The binder covered a mostly helical surface of a UBN2 domain-containing protein from fabids, where two stretches distant in sequence formed a patch of aliphatic, polar and charged side chains. The binder was a nanobody, and residues are numbered sequentially along each chain, not by an antibody scheme. All structures and binding changes described here were computed predictions, not observations.

Target sequence: MTIANNIKFTLLSTENQNAKDVLKLVEEKFHSANRALAGTLMAKLTTMKFDGSKSMQQYVLDMTNTTARLKSLGIIVDVSFLVQFIMNSLPTEYGAFHINYNVLKNKWNIDELSNKLIQEEEELKK

Starting binder: DVQLVESGGGLVQPGGSLRLSCAASESISSSYAMAWYRQGPGEQRELVAVIYSGGRTNYADSVKGRFTISRDNAKNMVYLLMSNLRPEDTAVYYCNRNQFAPWGQGTQVTVSS

Folding the sequences together gives this model.
């Protein structure tokens, strides 16, 4: 059994403790570790900034890998929040891109946004 | 929605070569970047190579100089030529359009003596 080998069994055990009590303690420790990890991943997702040290393609992949980890912990990040996190993470040289996005009647979905960001990155490198 | 089918994987010895193919079910517009990704057991998917709409390419440091990405838009194909393969290149390889098209089944590459 591989129930979260990163969770320590720190039990002040007695010979009188029944199996249900032990399983409940294990579940509580596992849930606490998952809440801490989820908090760390959400903090990462909301504070990431694109600084050009990696390609836009890789940056977006790092964000979606983070959301995949959150999903495995039972936390679903809606795509509209992901679009918002990406837009908020862009440096000031993307100001015109921000303006173009904000004036759209029908906003890009994540696929269109990602493609437009990759195109903008190419234009800014000229 | 476009469907992507990867092929060309297999078992090779270290130092060997493979050419992966990605067939798209419909036109993979020349306005989109295309990329190869890979995922080892228990690992996250990682970007391997990108070919941009203008034809410029970019590679992960771990494969630079060994892998070559190319595309043939007329045939709706993307390729990855892998040379000087190493055991750490062992993974399932996937292609995608900006990672937001549905993922295919991938093609297994195993580098082992």
């Amino acid at each position: 059994m591989t129930i979260a080998n990163n969770i320590k069994f720190t039990l002040l055990s007695t010979e009188n403790q029944n199996a249900k009590d032990v399983l409940k303690l294990v579940e509580e420790k596992f849930h606490s570790a998952n809440r801490a990890l989820a908090g760390t991943l959400m903090a990462k997702l909301t504070t990431m900034k694109f600084d050009g040290s990696k390609s836009m393609q890789q940056y977006v992949l790092d964000m979606t890998n983070t959301t995949a980890r959150l999903k495995s912990l039972g936390i679903i990040v809606d795509v509209s929040f992901l679009v918002q996190f990406i837009m908020n993470s862009l440096p000031t040289e993307y100001g015109a891109f921000h303006i173009n996005y904000n004036v759209l009647k029908n906003k890009w979905n994540i696929d269109e946004l990602s493609n437009k960001l990759i195109q903008e990155e190419e234009e800014l490198k000229k | 929605d476009v469907q992507l089918v990867e092929s060309g994987g297999g078992l090779v010895q270290p130092g060997g070569s493979l050419r992966l193919s990605c067939a798209a079910s419909e036109s993979i517009s020349s306005s989109y970047a295309m990329a190869w990704y890979r995922q080892g057991p228990g690992e996250q998917r990682e970007l391997v190579a990108v070919i941009y709409s203008g034809g410029r390419t970019n590679y992960a440091d771990s494969v630079k100089g060994r892998f070559t990405i190319s595309r043939d838009n007329a045939k709706n194909m993307v390729y990855l030529l892998m040379s000087n393969l190493r055991p750490e290149d062992t993974a399932v390889y996937y292609c995608n359009r900006n990672q937001f098209a549905p993922w295919g089944q991938g093609t297994q590459v195993t580098v082992s003596s």

Each mutant was made from the best design up to that point, called the parent, and compared with it. Mutated positions always belong to the binder.

The first mutation was N to G at position 98, in CDR3. N98 had hydrogen-bonded to the target's N115 and lain against that residue and I118. Relative to the parent, the mutation made the predicted interaction weaker. The mutant could not be placed reliably on the target. Glycine has no side chain to supply the hydrogen bond, and it may also have loosened the loop.

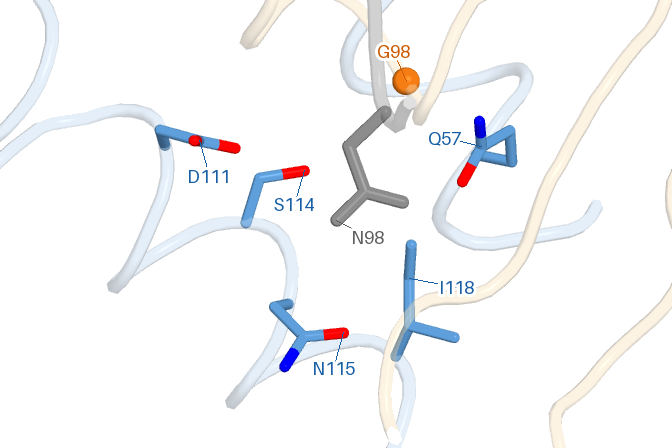
N to G at position 98 on the parent's pose, with the old side chain gray, the new residue orange and target D111, S114, N115 and I118 blue. The close-ups each come from a single predicted structure, whose polar contacts are dashed; the text follows the consensus of the predictions, so the two can differ.

F to Y at position 100 altered a CDR3 ring that sat among the target's V60, T64, I110, D111 and S114. In this mutant, modelled binding was far weaker than in the parent, and no dependable pose emerged. Tyrosine adds only a hydroxyl, so the partly hydrophobic pocket probably lacked either room or a partner for a polar group.

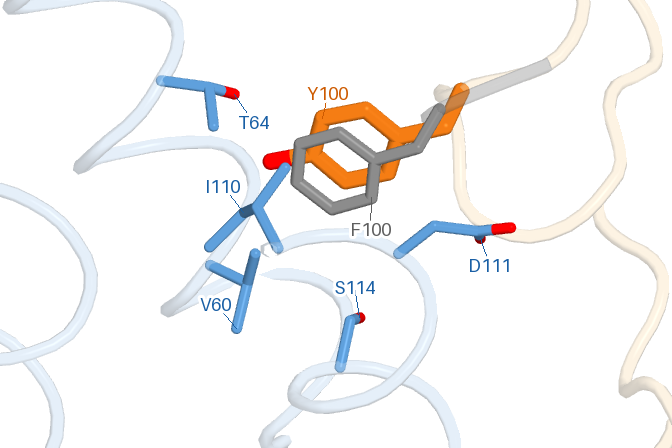
F to Y at position 100, with target V60, T64, I110, D111 and S114.

In CDR1, Y to F at position 32 took the hydroxyl off a ring that rested on the target's N115. The mutant lost predicted affinity. F32 lay against both D111 and N115 of the target, and the backbone of binder A33 gained a hydrogen bond to N115. Binder N98, however, left N115 and bonded to the target's S114 instead. That rearrangement may have been costly, though the contacts gave no clear explanation.

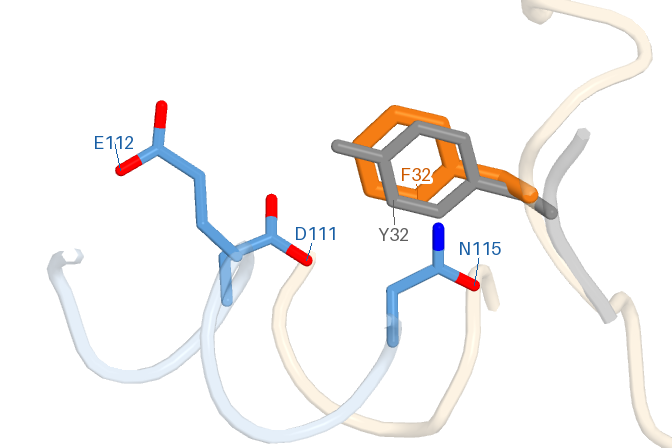
Y to F at position 32, with target D111, E112 and N115.

Two CDR2 mutations came together, Y to F at position 52 and R to Y at position 56. Y52 had leaned on the target's I118 and E122, and R56 had formed a salt bridge with E122. The computed result was a large loss of binding, with no trustworthy pose. Removing a hydroxyl and a positive charge may have left this acidic part of the target short of partners, but the two effects could not be separated.

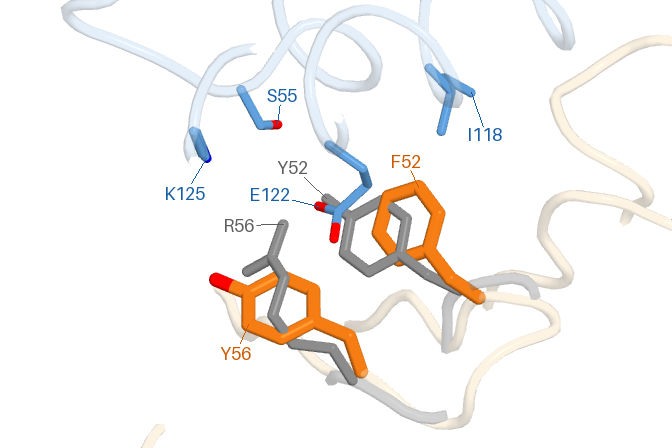
Y to F at position 52 and R to Y at position 56 on the parent's pose, with target I118, E122 and K125.

N to D at position 98 replaced the amide that bonded to the target's N115 with a carboxylate of nearly the same shape. This made the predicted interaction far weaker than the parent's, and the binder's placement became uncertain. Aspartate cannot donate a side-chain hydrogen bond, and its charge was probably repelled by the target's nearby D111.

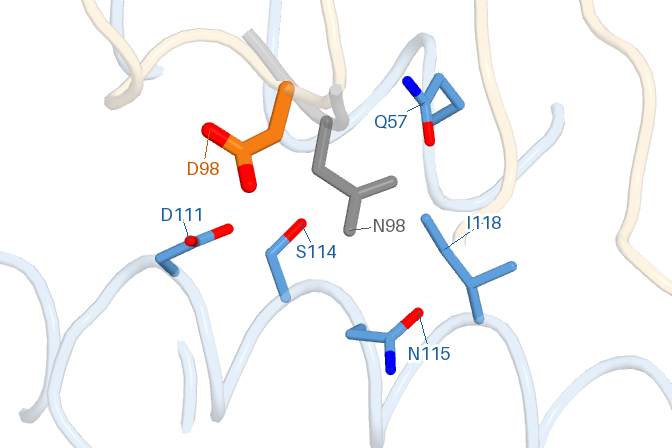
N to D at position 98 on the parent's pose, with target D111, S114, N115 and I118.

S to F at position 31 was combined with Y to F at position 32. The backbone of S31 had hydrogen-bonded to the target's N115 and Q119, while Y32 touched N115. In this mutant, binding was expected to be much weaker than in the parent, and no reliable complex was obtained. The mutation at 32 had cost less alone, which suggested that a bulky ring at 31 added to the harm on this polar surface.

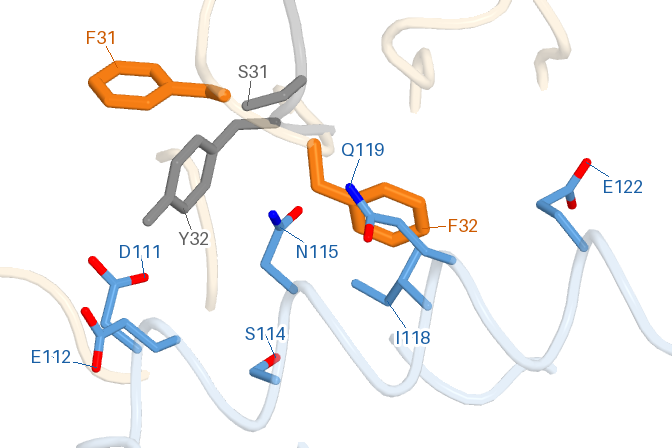
S to F at position 31 and Y to F at position 32 on the parent's pose, with target D111, N115 and Q119.

Another mutant paired Y to W at position 32, next to the target's N115, with R to L at position 56, the salt-bridge partner of the target's E122. It lost a great deal of predicted affinity and had no settled pose. The larger ring could have crowded the polar surface, and leucine could not pair with a glutamate. Either might have been responsible.

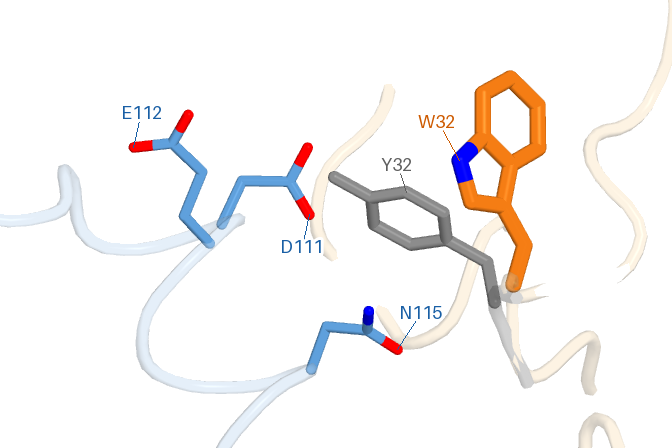
Y to W at position 32 on the parent's pose, with target D111, E112 and N115.

Q to R at position 99 changed a CDR3 residue that lay over the target's V60 and L61 and hydrogen-bonded to T64. The prediction was a large loss, and the mutant could not be positioned with confidence. A longer, charged side chain probably fitted poorly where a neutral amide had served both the aliphatic surface and the threonine hydroxyl.

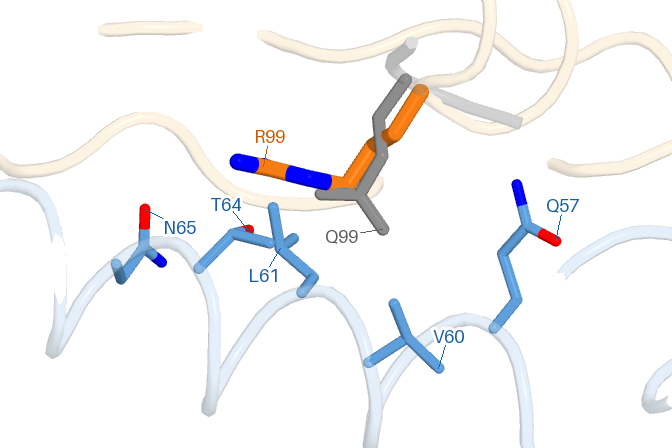
Q to R at position 99 on the parent's pose, with target V60, L61 and T64.

R to F at position 56, made on its own, removed the arginine paired with the target's E122. Relative to the parent, it made the modelled interaction far weaker and left the pose unresolved. Here the loss could be assigned to position 56. As with tyrosine and leucine, a largely hydrophobic side chain seemed ill suited to the charged surroundings of the target's E122 and K125.

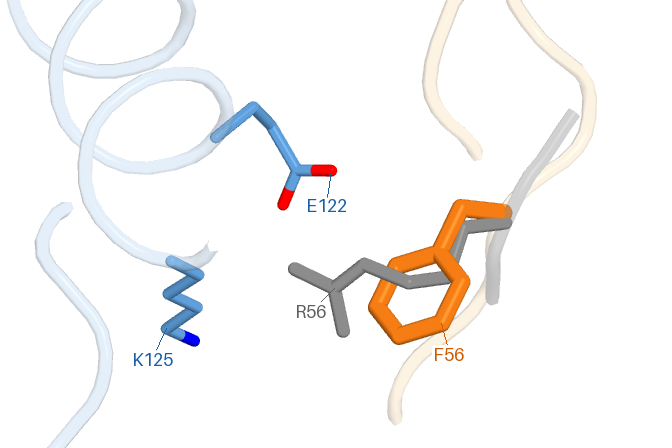
R to F at position 56 on the parent's pose, with target E122 and K125.

Y to N at position 32 came with N to D at position 58, in CDR2. Y32 had rested on the target's N115, and binder N58 had only grazed the target's S55. In this mutant, predicted binding was stronger than in the parent, so it became the new parent and both mutations were carried forward.

N32 just brushed the target's Q119, and D58 remained at the edge of S55. Elsewhere, binder S53 and the backbone of G54 gained hydrogen bonds to the target's E122, and framework Q44 gained one to the backbone of the target's N65. Binder S31 lost its bond to the target's Q119, and N98 no longer lay against the target's N115. The gain may have come from a shift that seated CDR2 better, but neither mutation could be credited alone.

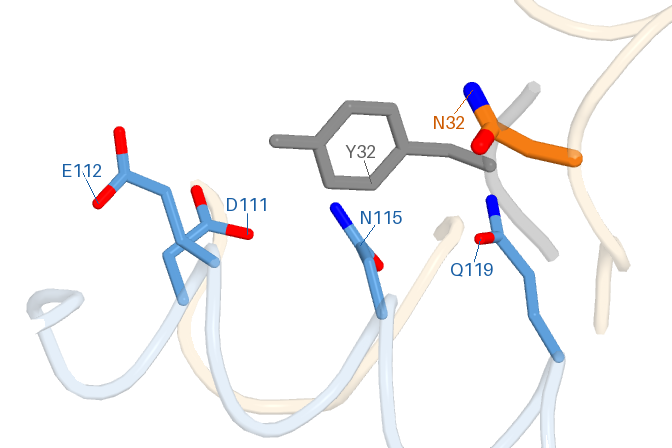
Y to N at position 32, with target D111, N115 and Q119.

Y to F at position 52 was then paired with H at position 100 in place of F. In the new parent, Y52 hydrogen-bonded to the target's E121 and touched I118 and E122, while F100 still filled the pocket between the target's V60 and I110. The mutant lost much of its predicted affinity and gave no credible pose. F52 lacked the hydroxyl for that bond, and histidine put polarity into the pocket, as tyrosine had. Both may have contributed.

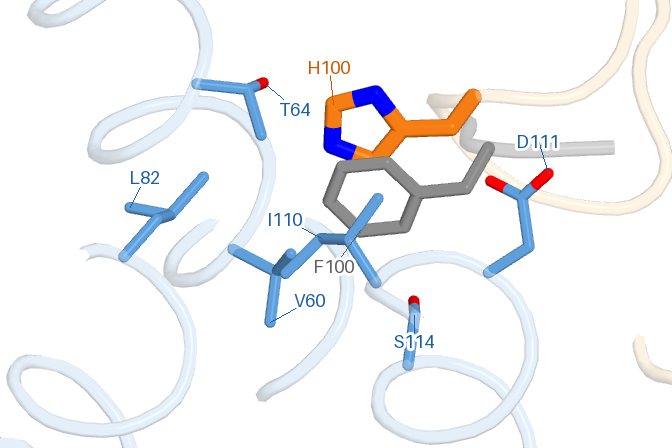
F to H at position 100, with target V60, T64, I110, D111 and S114.

R to K at position 56 accompanied R to Y at position 97, in CDR3. In this parent, R56 sat near the like charge of the target's K125, and R97 formed a salt bridge with the target's D111. The computed outcome was a large loss, with no dependable placement. Since lysine kept the charge at 56, the broken bridge at 97 was the likelier cause, although it was not tested separately.

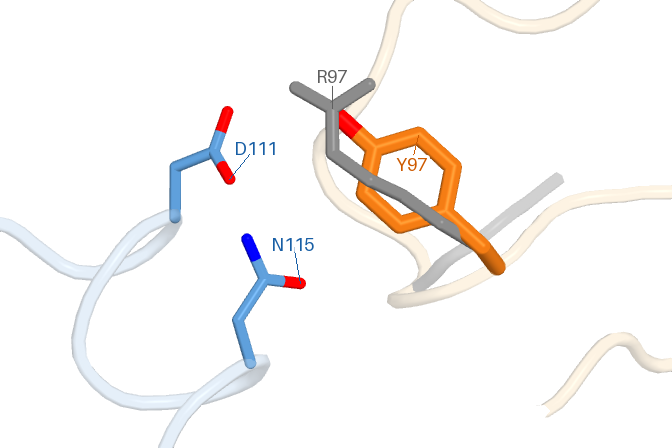
R to Y at position 97, with target D111 and N115.

T to P at position 57 changed a CDR2 residue that had no lasting contact with the target. Relative to the parent, the mutation made the predicted interaction stronger, and this mutant became the parent. P57 made no lasting contact either, but binder Y52 now also lay against the target's E121. Proline restricts the backbone, so it may have held CDR2 in a shape that suited the target.

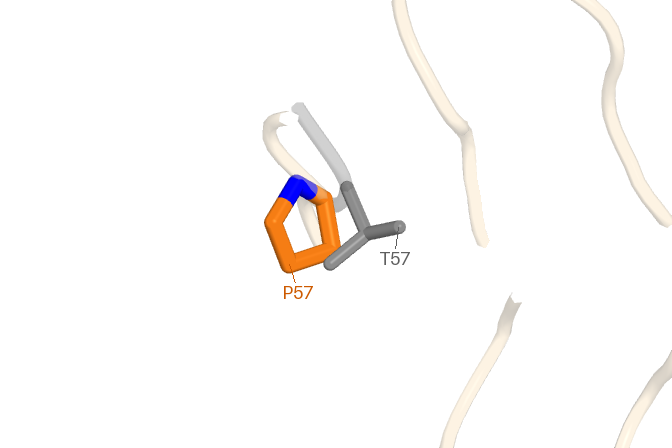
T to P at position 57, with no target residue close enough to be drawn.

Y to H at position 52 was combined with N to D at position 98. Y52 had touched the target's I118, E121 and E122 and hydrogen-bonded to E121. N98 by now bonded to the target's D111 and N115 and rested on S114. In this mutant, modelled binding was far weaker than in the parent, and the pose was uncertain. Aspartate at 98 had been very costly alone and would have faced the target's D111, so little could be inferred about histidine.

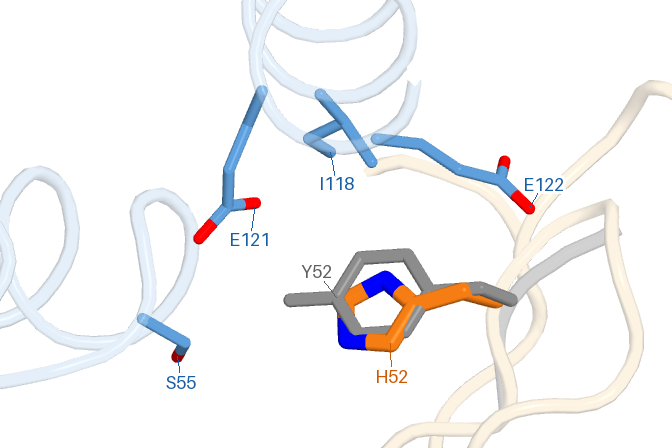
Y to H at position 52 on the parent's pose, with target I118, E121 and E122.

R to K at position 97 kept the charge of a residue that formed a salt bridge with the target's D111 and a backbone hydrogen bond with the target's Q57. The mutant lost predicted affinity. K97 retained the bridge but not the backbone bond. Binder S30 and N32 gained hydrogen bonds to the target's N115, while Y52 lost hold of the target's E121 and the S53 backbone released the target's E122. Charge alone was apparently not enough, and arginine's reach and broad guanidinium group may have helped set the binder's angle.

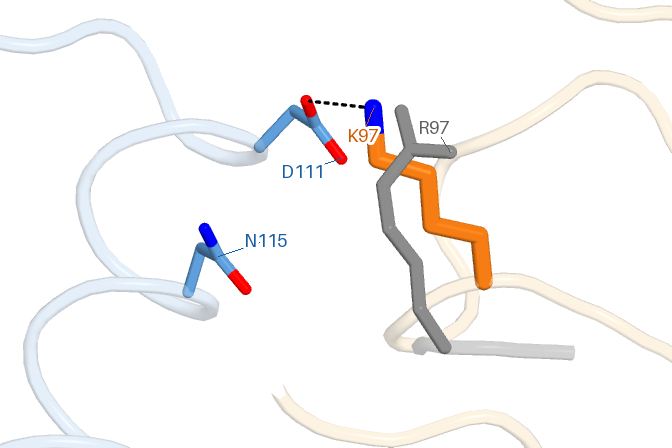
R to K at position 97, with target D111 and N115.

Q to G at position 99 came with F to G at position 100. Q99 had touched the target's L61 and T64 and hydrogen-bonded to T64 and the V60 backbone, and F100 had occupied the adjoining pocket. The prediction was a large loss. G99 held no stable contact, and G100 only skimmed the target's I110 and D111. Binder Y52 lost the target's E121, and the S53 backbone lost E122. New links from binder N32 to target N115 and binder R56 to target E122 did not compensate, probably because CDR3 had given up so much buried surface.

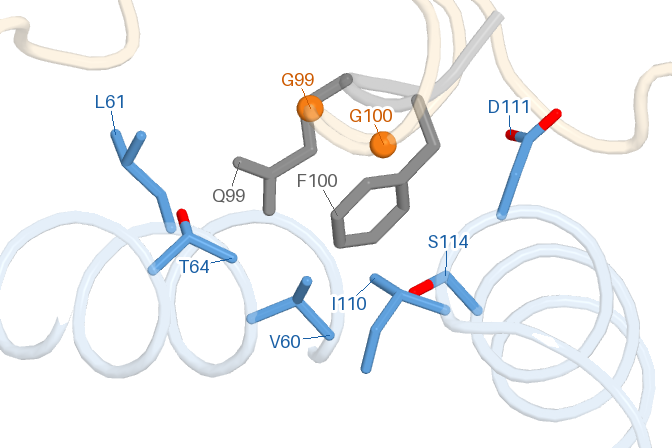
Q to G at position 99 and F to G at position 100, with target V60, L61, T64, I110 and D111.

S to L at position 53 was paired with N to V at position 98. S53 had bonded to the target's E122 through both backbone and side chain, and N98 to the target's D111 and N115. Together the mutations made the predicted interaction far weaker than the parent's, and no reliable pose was found. Each put a hydrocarbon where a polar group had been bonding, so either could account for the loss.

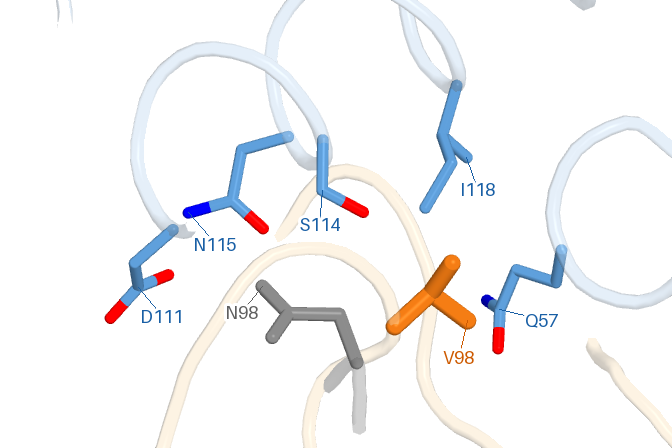
N to V at position 98 on the parent's pose, with target D111, S114, N115 and I118.

The best design carried Y to N at position 32, T to P at position 57 and N to D at position 58. It was predicted to bind far better than the starting binder, with moderate confidence in its modelled interface.

Final binder: DVQLVESGGGLVQPGGSLRLSCAASESISSSNAMAWYRQGPGEQRELVAVIYSGGRPDYADSVKGRFTISRDNAKNMVYLLMSNLRPEDTAVYYCNRNQFAPWGQGTQVTVSS

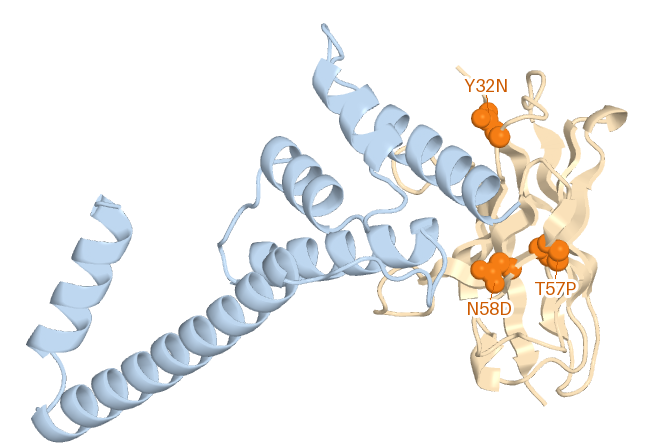
The final complex, with the target pale blue, the binder pale orange and the side chains that differ from the start as orange spheres.

The predictions favored keeping the binder's CDR3 core intact. That meant arginine at 97 for the target's D111, a neutral amide at 98 for D111 and N115, glutamine at 99 over V60, L61 and T64, and phenylalanine at 100 in the pocket by V60 and I110. In CDR2, the favored design met the target's E121 and E122 with hydrogen-bond donors, namely Y52, S53 and the G54 backbone, although these were never changed singly. It also kept R56 and had proline at 57. Binder Y37, L47 and V50 covered the target's Q57, and binder Q44 met the target's N65, but none was varied.

The improvements came from positions with little direct contact in the final complex, including the small polar N32, which was tested only alongside D58. The predictions went against glycine in the CDR3 core, lysine at 97, an acid at 98, arginine at 99, a polar ring at 100, hydrophobic side chains at 56 and more hydrophobic rings at 31 and 32.